The binder covers a mostly helical patch on the Variovorax antitoxin Xre/MbcA/ParS-like toxin-binding domain-containing protein, a surface of alanines, glutamines, a tryptophan and several charged residues that extends into neighbouring loops.

Target sequence: MQADARQAVMSSGHWLGVAEVATLARCTQAEASAQTIQWERAGRIFAIETEQGHLFPDYGFDPDNGYRPRASLKRVLDVFCGSKTAWGMAYWFMSINSYLGGRRPQDVLLADPDRVVLAARDEIQGVLHG

Starting sequence of the 71-residue minibinder: SRERLRREMYRIFIKYAELFRKSGSDDDDLLDEFFAEMFKVFRKYAKDEEDEEFFYEILSEYDDYLERLRR

All structures and outcomes described here are computed predictions for the interface, and none is measured. Each mutant is made from and compared with the parent, the best design up to that point. Target residues are always labelled as such; all others belong to the binder.

Once R71Q is introduced, the predicted interaction persists essentially unaltered. The starting design has no reliable placement on the target, and the new C-terminal glutamine finds no lasting contact. R71 is retained.

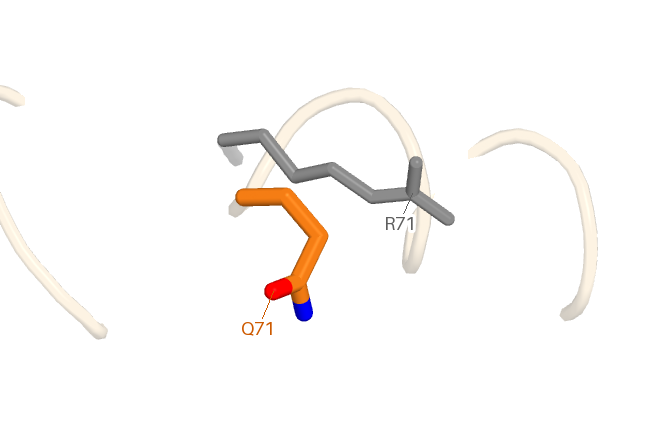
R71Q, with the old side chain gray and the new one orange; target residues, blue where they appear, are too distant to be drawn here. The close-ups each come from a single predicted structure, whose polar contacts are dashed; only those that persist from model to model count as bonds in the text.

Against the parent, the D28S mutant loses on predicted affinity. The replacement removes a negative charge from helix 2, but neither design docks convincingly, so no particular contact explains the loss.

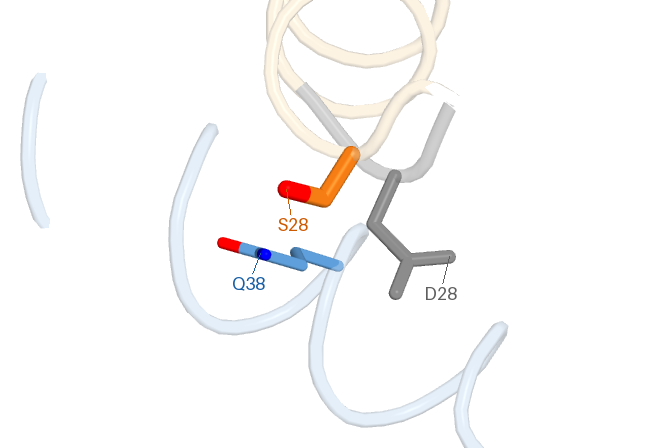
D28S near target Q38, with the old binder superimposed on the new pose.

Modelled binding, given D63T, drops. A neutral, branched side chain replaces a carboxylate in helix 3. The placement is uncertain both before and after, which leaves the cause open.

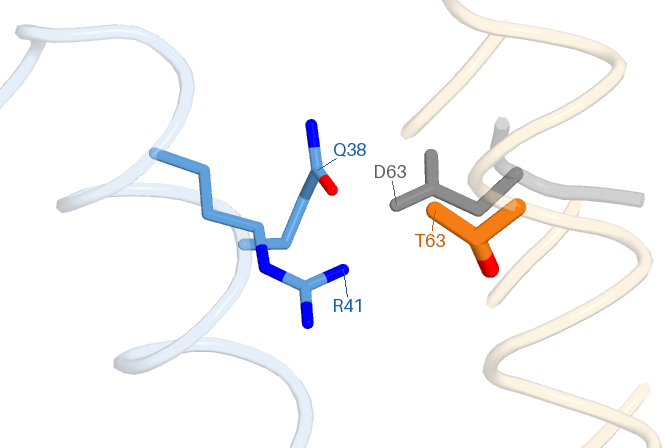
D63T with target Q38 and R41.

Swap in F39N and the design ends up a weaker predicted binder. Helix 2 trades an aromatic ring for a small polar amide. The loss of nonpolar surface may matter, although neither model is reliable enough to show how.

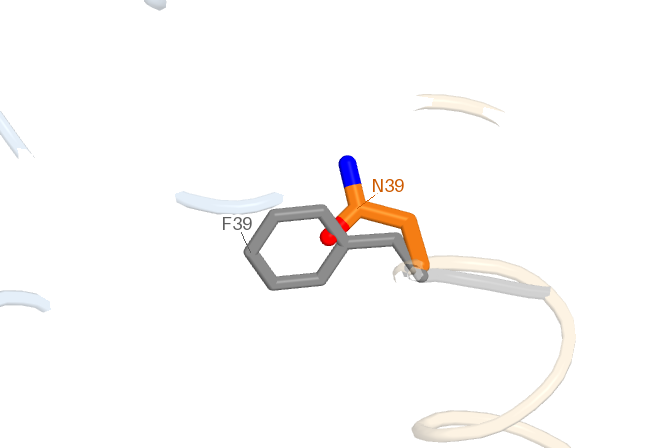
F39N, with the old binder superimposed on the new pose and no target residue in range.

For the modelled complex, A36D is an affinity-enhancing replacement. The binder now takes up a defined position, in which D36 on helix 2 forms a salt bridge with target R68, a loop residue. Alanine cannot pair with arginine in this way, so the new charge plausibly helps to anchor the helix. This mutant becomes the parent.

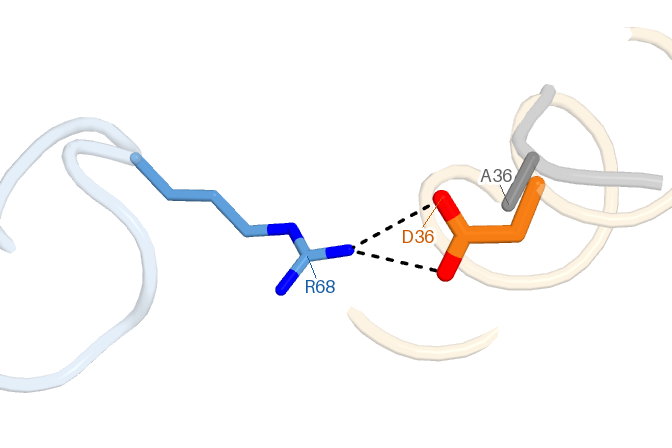
A36D with target R68.

Once F39K is introduced, the predicted interaction weakens sharply. In the parent, F39 lies against target E31 and Q35; with lysine there, the binder loses its defined position. Although lysine could in principle pair with that glutamate, the site appears to prefer a flat ring resting on the carbon portions of these polar side chains.

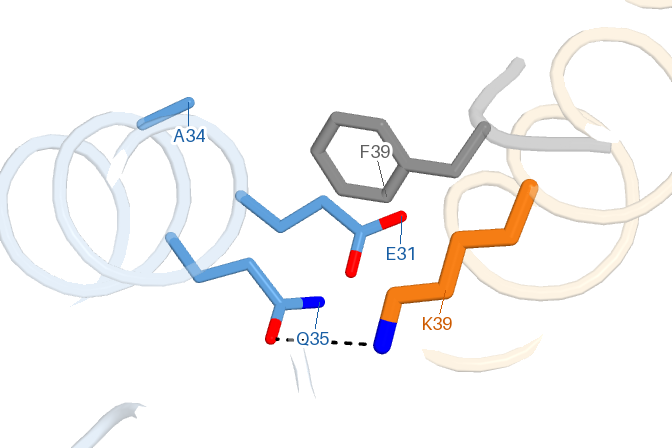
F39K with target E31, A34 and Q35.

Against the parent, the mutant combining L31F and Y56W wins on computed affinity. On helix 2, L31 only grazes target Q38, whereas F31 packs against it. On helix 3, Y56 rests on target A30 and A34 and hydrogen-bonds to the backbone of target E31; W56 gives up that bond but lies against all three residues.

Elsewhere, D32 gains a hydrogen bond to target W39 and F35 settles onto target A34, while F39 leaves target Q35. The larger rings may improve the fit along the target helix, but their contributions cannot be separated. Both replacements are carried forward.

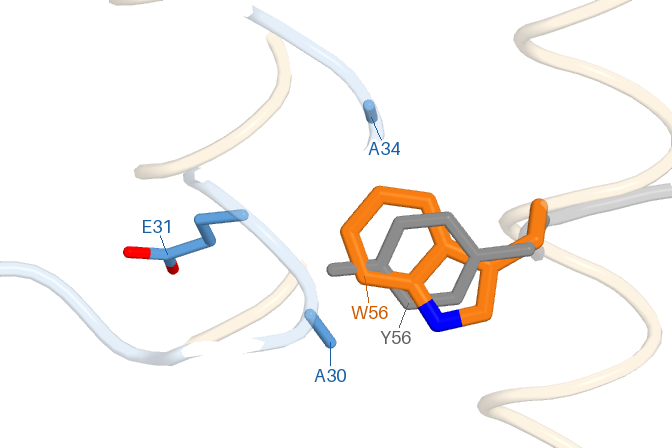
Y56W with target A30, E31 and A34.

Predicted binding, given E49P and S60L, stays about level. Neither helix 3 position holds a contact with the target before or after replacement, which is consistent with the lack of effect. The parent is kept.

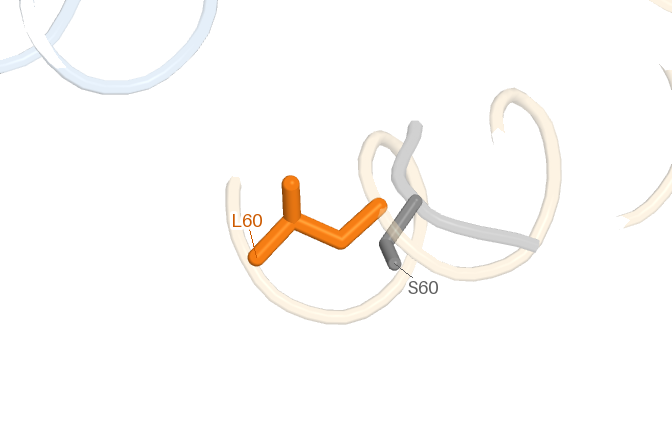
S60L, with no target residue near enough to be drawn.

Swap in I14D and W56Y, and the result is a weaker binder in the model. Y56 touches only target A30, where W56 also reaches target E31 and A34. The hydrogen bond from D32 to target W39 disappears, as does a salt bridge from D64 to target R41. Position 14, in helix 1, makes no persistent target contact, but a charge in place of isoleucine could disturb the binder's own packing, so the loss cannot be assigned to the tyrosine. Neither replacement is kept.

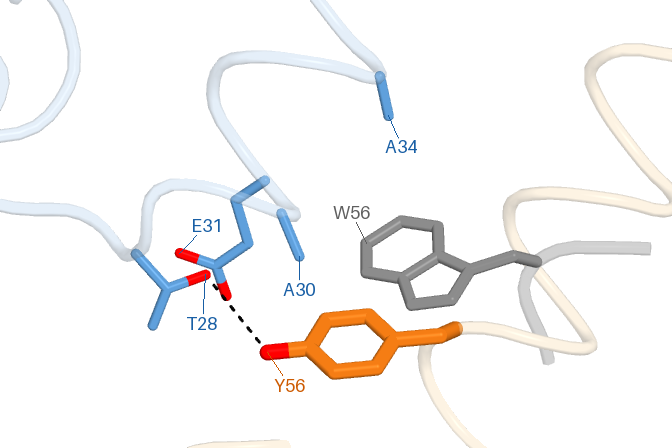
W56Y with target T28, A30, E31 and A34.

For the complex, F42G together with D63S is predicted to be strongly affinity-enhancing. F42 on helix 2 had only brushed target E31, and D63 on helix 3 had formed a salt bridge with target R41; neither new residue keeps a contact. F39 regains target Q35, while F35 slips off target A34. These contacts do not account for so large a gain. Smaller side chains may let the helices seat differently, but neither replacement can be credited alone. Both pass into the parent.

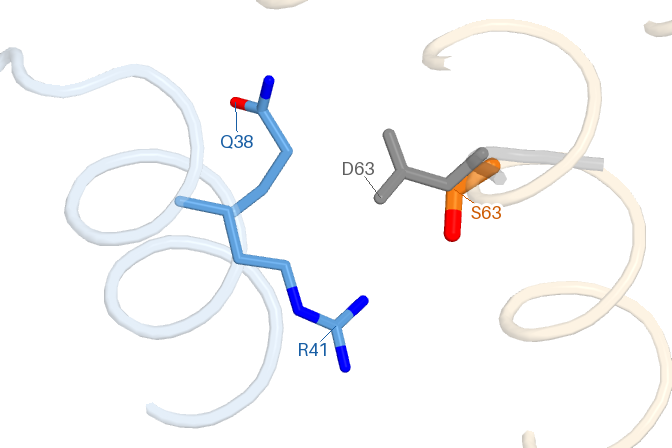
D63S with target Q38 and R41.

Once F39Y and E67R are introduced, the modelled interaction weakens. Y39 still rests on target E31, but hydrogen-bonds to target Q35 instead of packing against it. On helix 3, E67 lightly touches target R41 and A42, whereas R67 hydrogen-bonds to target Q38 and brings its positive charge close to target R41. F31 loses its packing on target Q38, although an unfavourable approach of R70 to target K74 also goes. Repulsion and lost aromatic packing may outweigh the new hydrogen bonds, with either replacement potentially responsible. The parent stands.

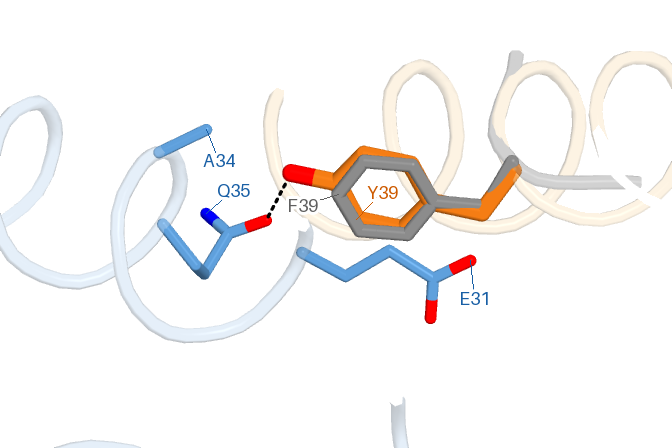
F39Y with target E31, A34 and Q35.

Against the parent, the mutant carrying D26E and D32E loses heavily on predicted affinity. In the parent, the loop residue D26 pairs with target K74. D32 on helix 2 forms salt bridges with target R44 and R68, lies against the latter, and hydrogen-bonds to target W39. The mutant can no longer be placed with confidence. Both replacements preserve charge and add one methylene, which suggests that reach and geometry matter at one or both sites.

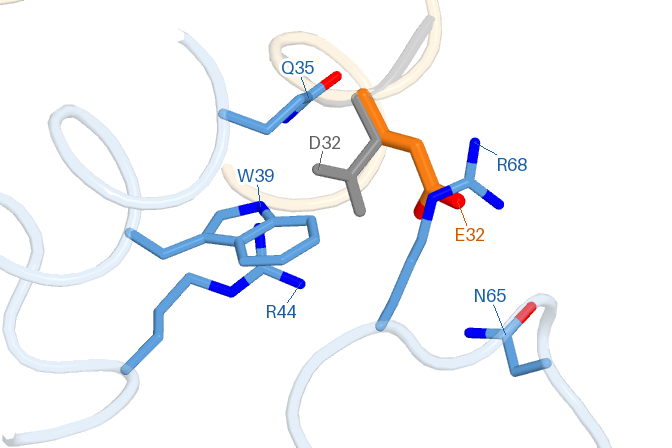
D32E with target Q35, W39, R44, N65 and R68, the mutant superimposed on the parent's pose.

Computed binding, given D51L and W56Y, rises. In this parent W56 contacts target A30 and E31; Y56 keeps both, adds target A34 and restores the hydrogen bond to the backbone of target E31. F35 also returns to target A34. Position 51 in helix 3 has no stable target contact with either side chain, so any effect of leucine is probably indirect. W56Y thus accompanies a loss alongside I14D and a gain here, suggesting that the partner replacement or the surrounding sequence matters. Both replacements are carried forward.

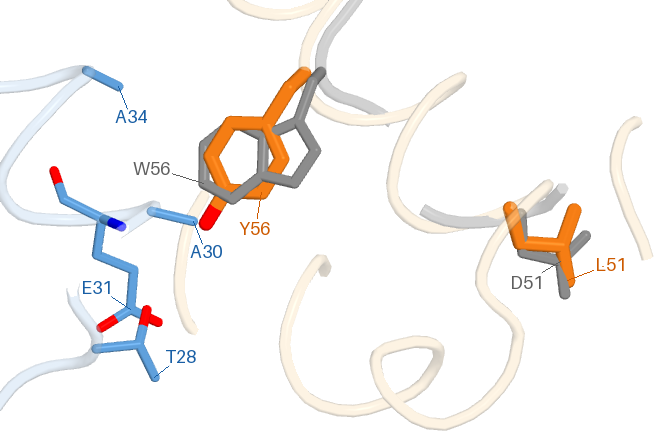
W56Y and D51L with target T28, A30, E31 and A34.

Swap in S60L alone and the design is expected to bind much like the parent. Unlike serine, the leucine reaches target A34, but Y56 loses its hydrogen bond to the backbone of target E31. The two effects may cancel, and S60 is retained.

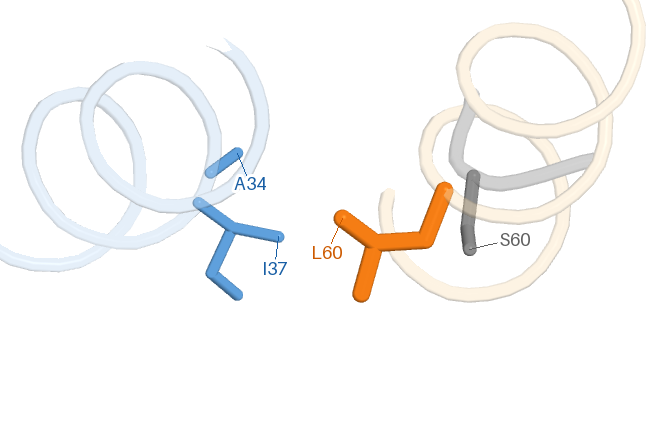
S60L with target A34 and I37.

For the modelled complex, D32N is a severely affinity-reducing replacement. D32 engages target W39, R44 and R68, whereas the asparagine mutant has no dependable binding position. Asparagine is nearly the same size and can still hydrogen-bond, so the negative charge is very likely what the two target arginines require. D32 stays.

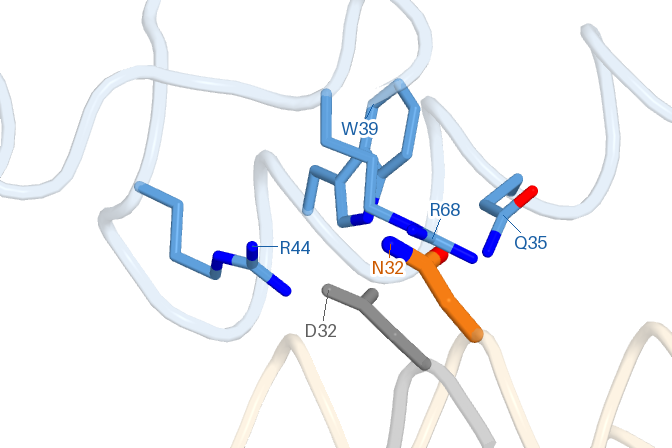
D32N with target Q35, W39, R44 and R68, the mutant superimposed on the parent's pose.

Once G24D and D48N are introduced, the predicted interaction is about the same. Both positions lie in loops and make no sustained contact with the target in either form, so moving a negative charge between them appears to matter little. Neither replacement is adopted.

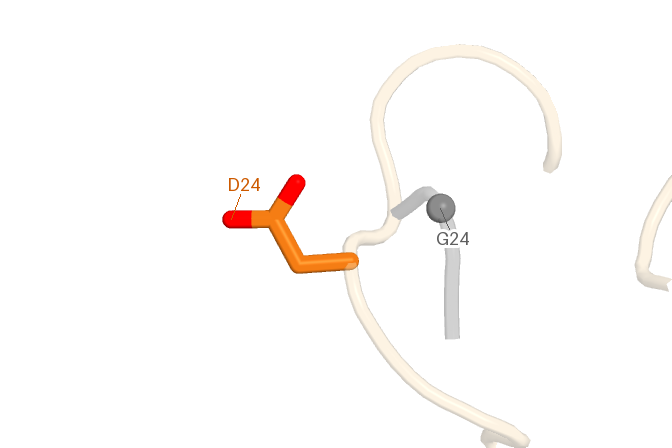
G24D, with no target residue close enough to appear.

Against the parent, the S1G mutant roughly ties on predicted affinity. The N-terminal residue does not engage the target as either serine or glycine, and the parent is unchanged.

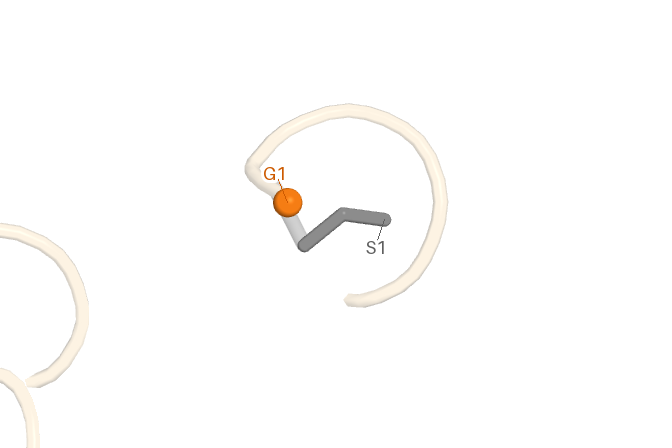
S1G, with no target residue within drawing range.

The best design overall is the mutant obtained with D51L and W56Y. It differs from the start by L31F, A36D, F42G, D51L and D63S, position 56 having returned to tyrosine. It is predicted to bind far better than the starting design, and its interface is modelled with confidence.

Final sequence: SRERLRREMYRIFIKYAELFRKSGSDDDDLFDEFFDEMFKVGRKYAKDEELEEFFYEILSEYSDYLERLRR

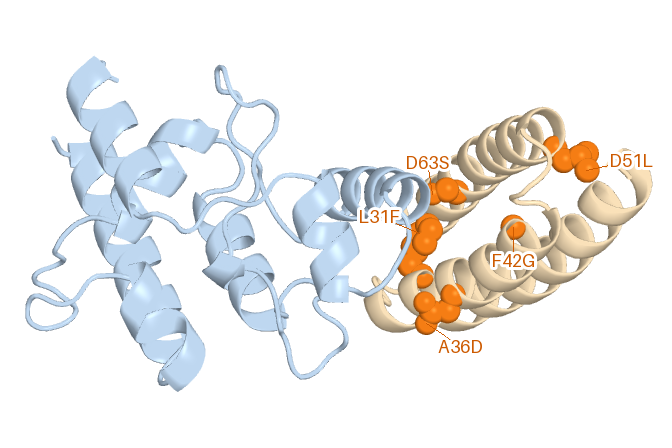
The whole final complex, with the target pale blue, the binder pale orange and the side chains that differ from the start as orange spheres.

The predictions favour a binder that presents carboxylates to the target's basic residues. Aspartate at position 32 is central, meeting target W39, R44 and R68, and D36 adds a further bridge to target R68. D26 pairs with target K74, D28 with target R44 and K74, and D64 with target R41.

Along the target helix, the predictions favour aromatic rings: F31 on target Q38, F35 on target A34, Q35 and Q38, and F39 on target E31. Position 56 covers target A30, E31 and A34, where both tryptophan and tyrosine appear in improved designs and tyrosine can add a backbone hydrogen bond. Polar contacts complete the interface, from R43 to target E31, E67 to target Q38, and R71 to the backbone of target R41.

The models argue against neutralizing D32 or placing asparagine or lysine at position 39. They also disfavour D28S and D63T, though only in the poorly placed starting design. As pairs, they disfavour lengthening D26 and D32, combining I14D with W56Y, and combining F39Y with an arginine near target R41. Replacements without a target contact often do little, but the large predicted gain from F42G with D63S shows that direct contacts alone do not anticipate every outcome.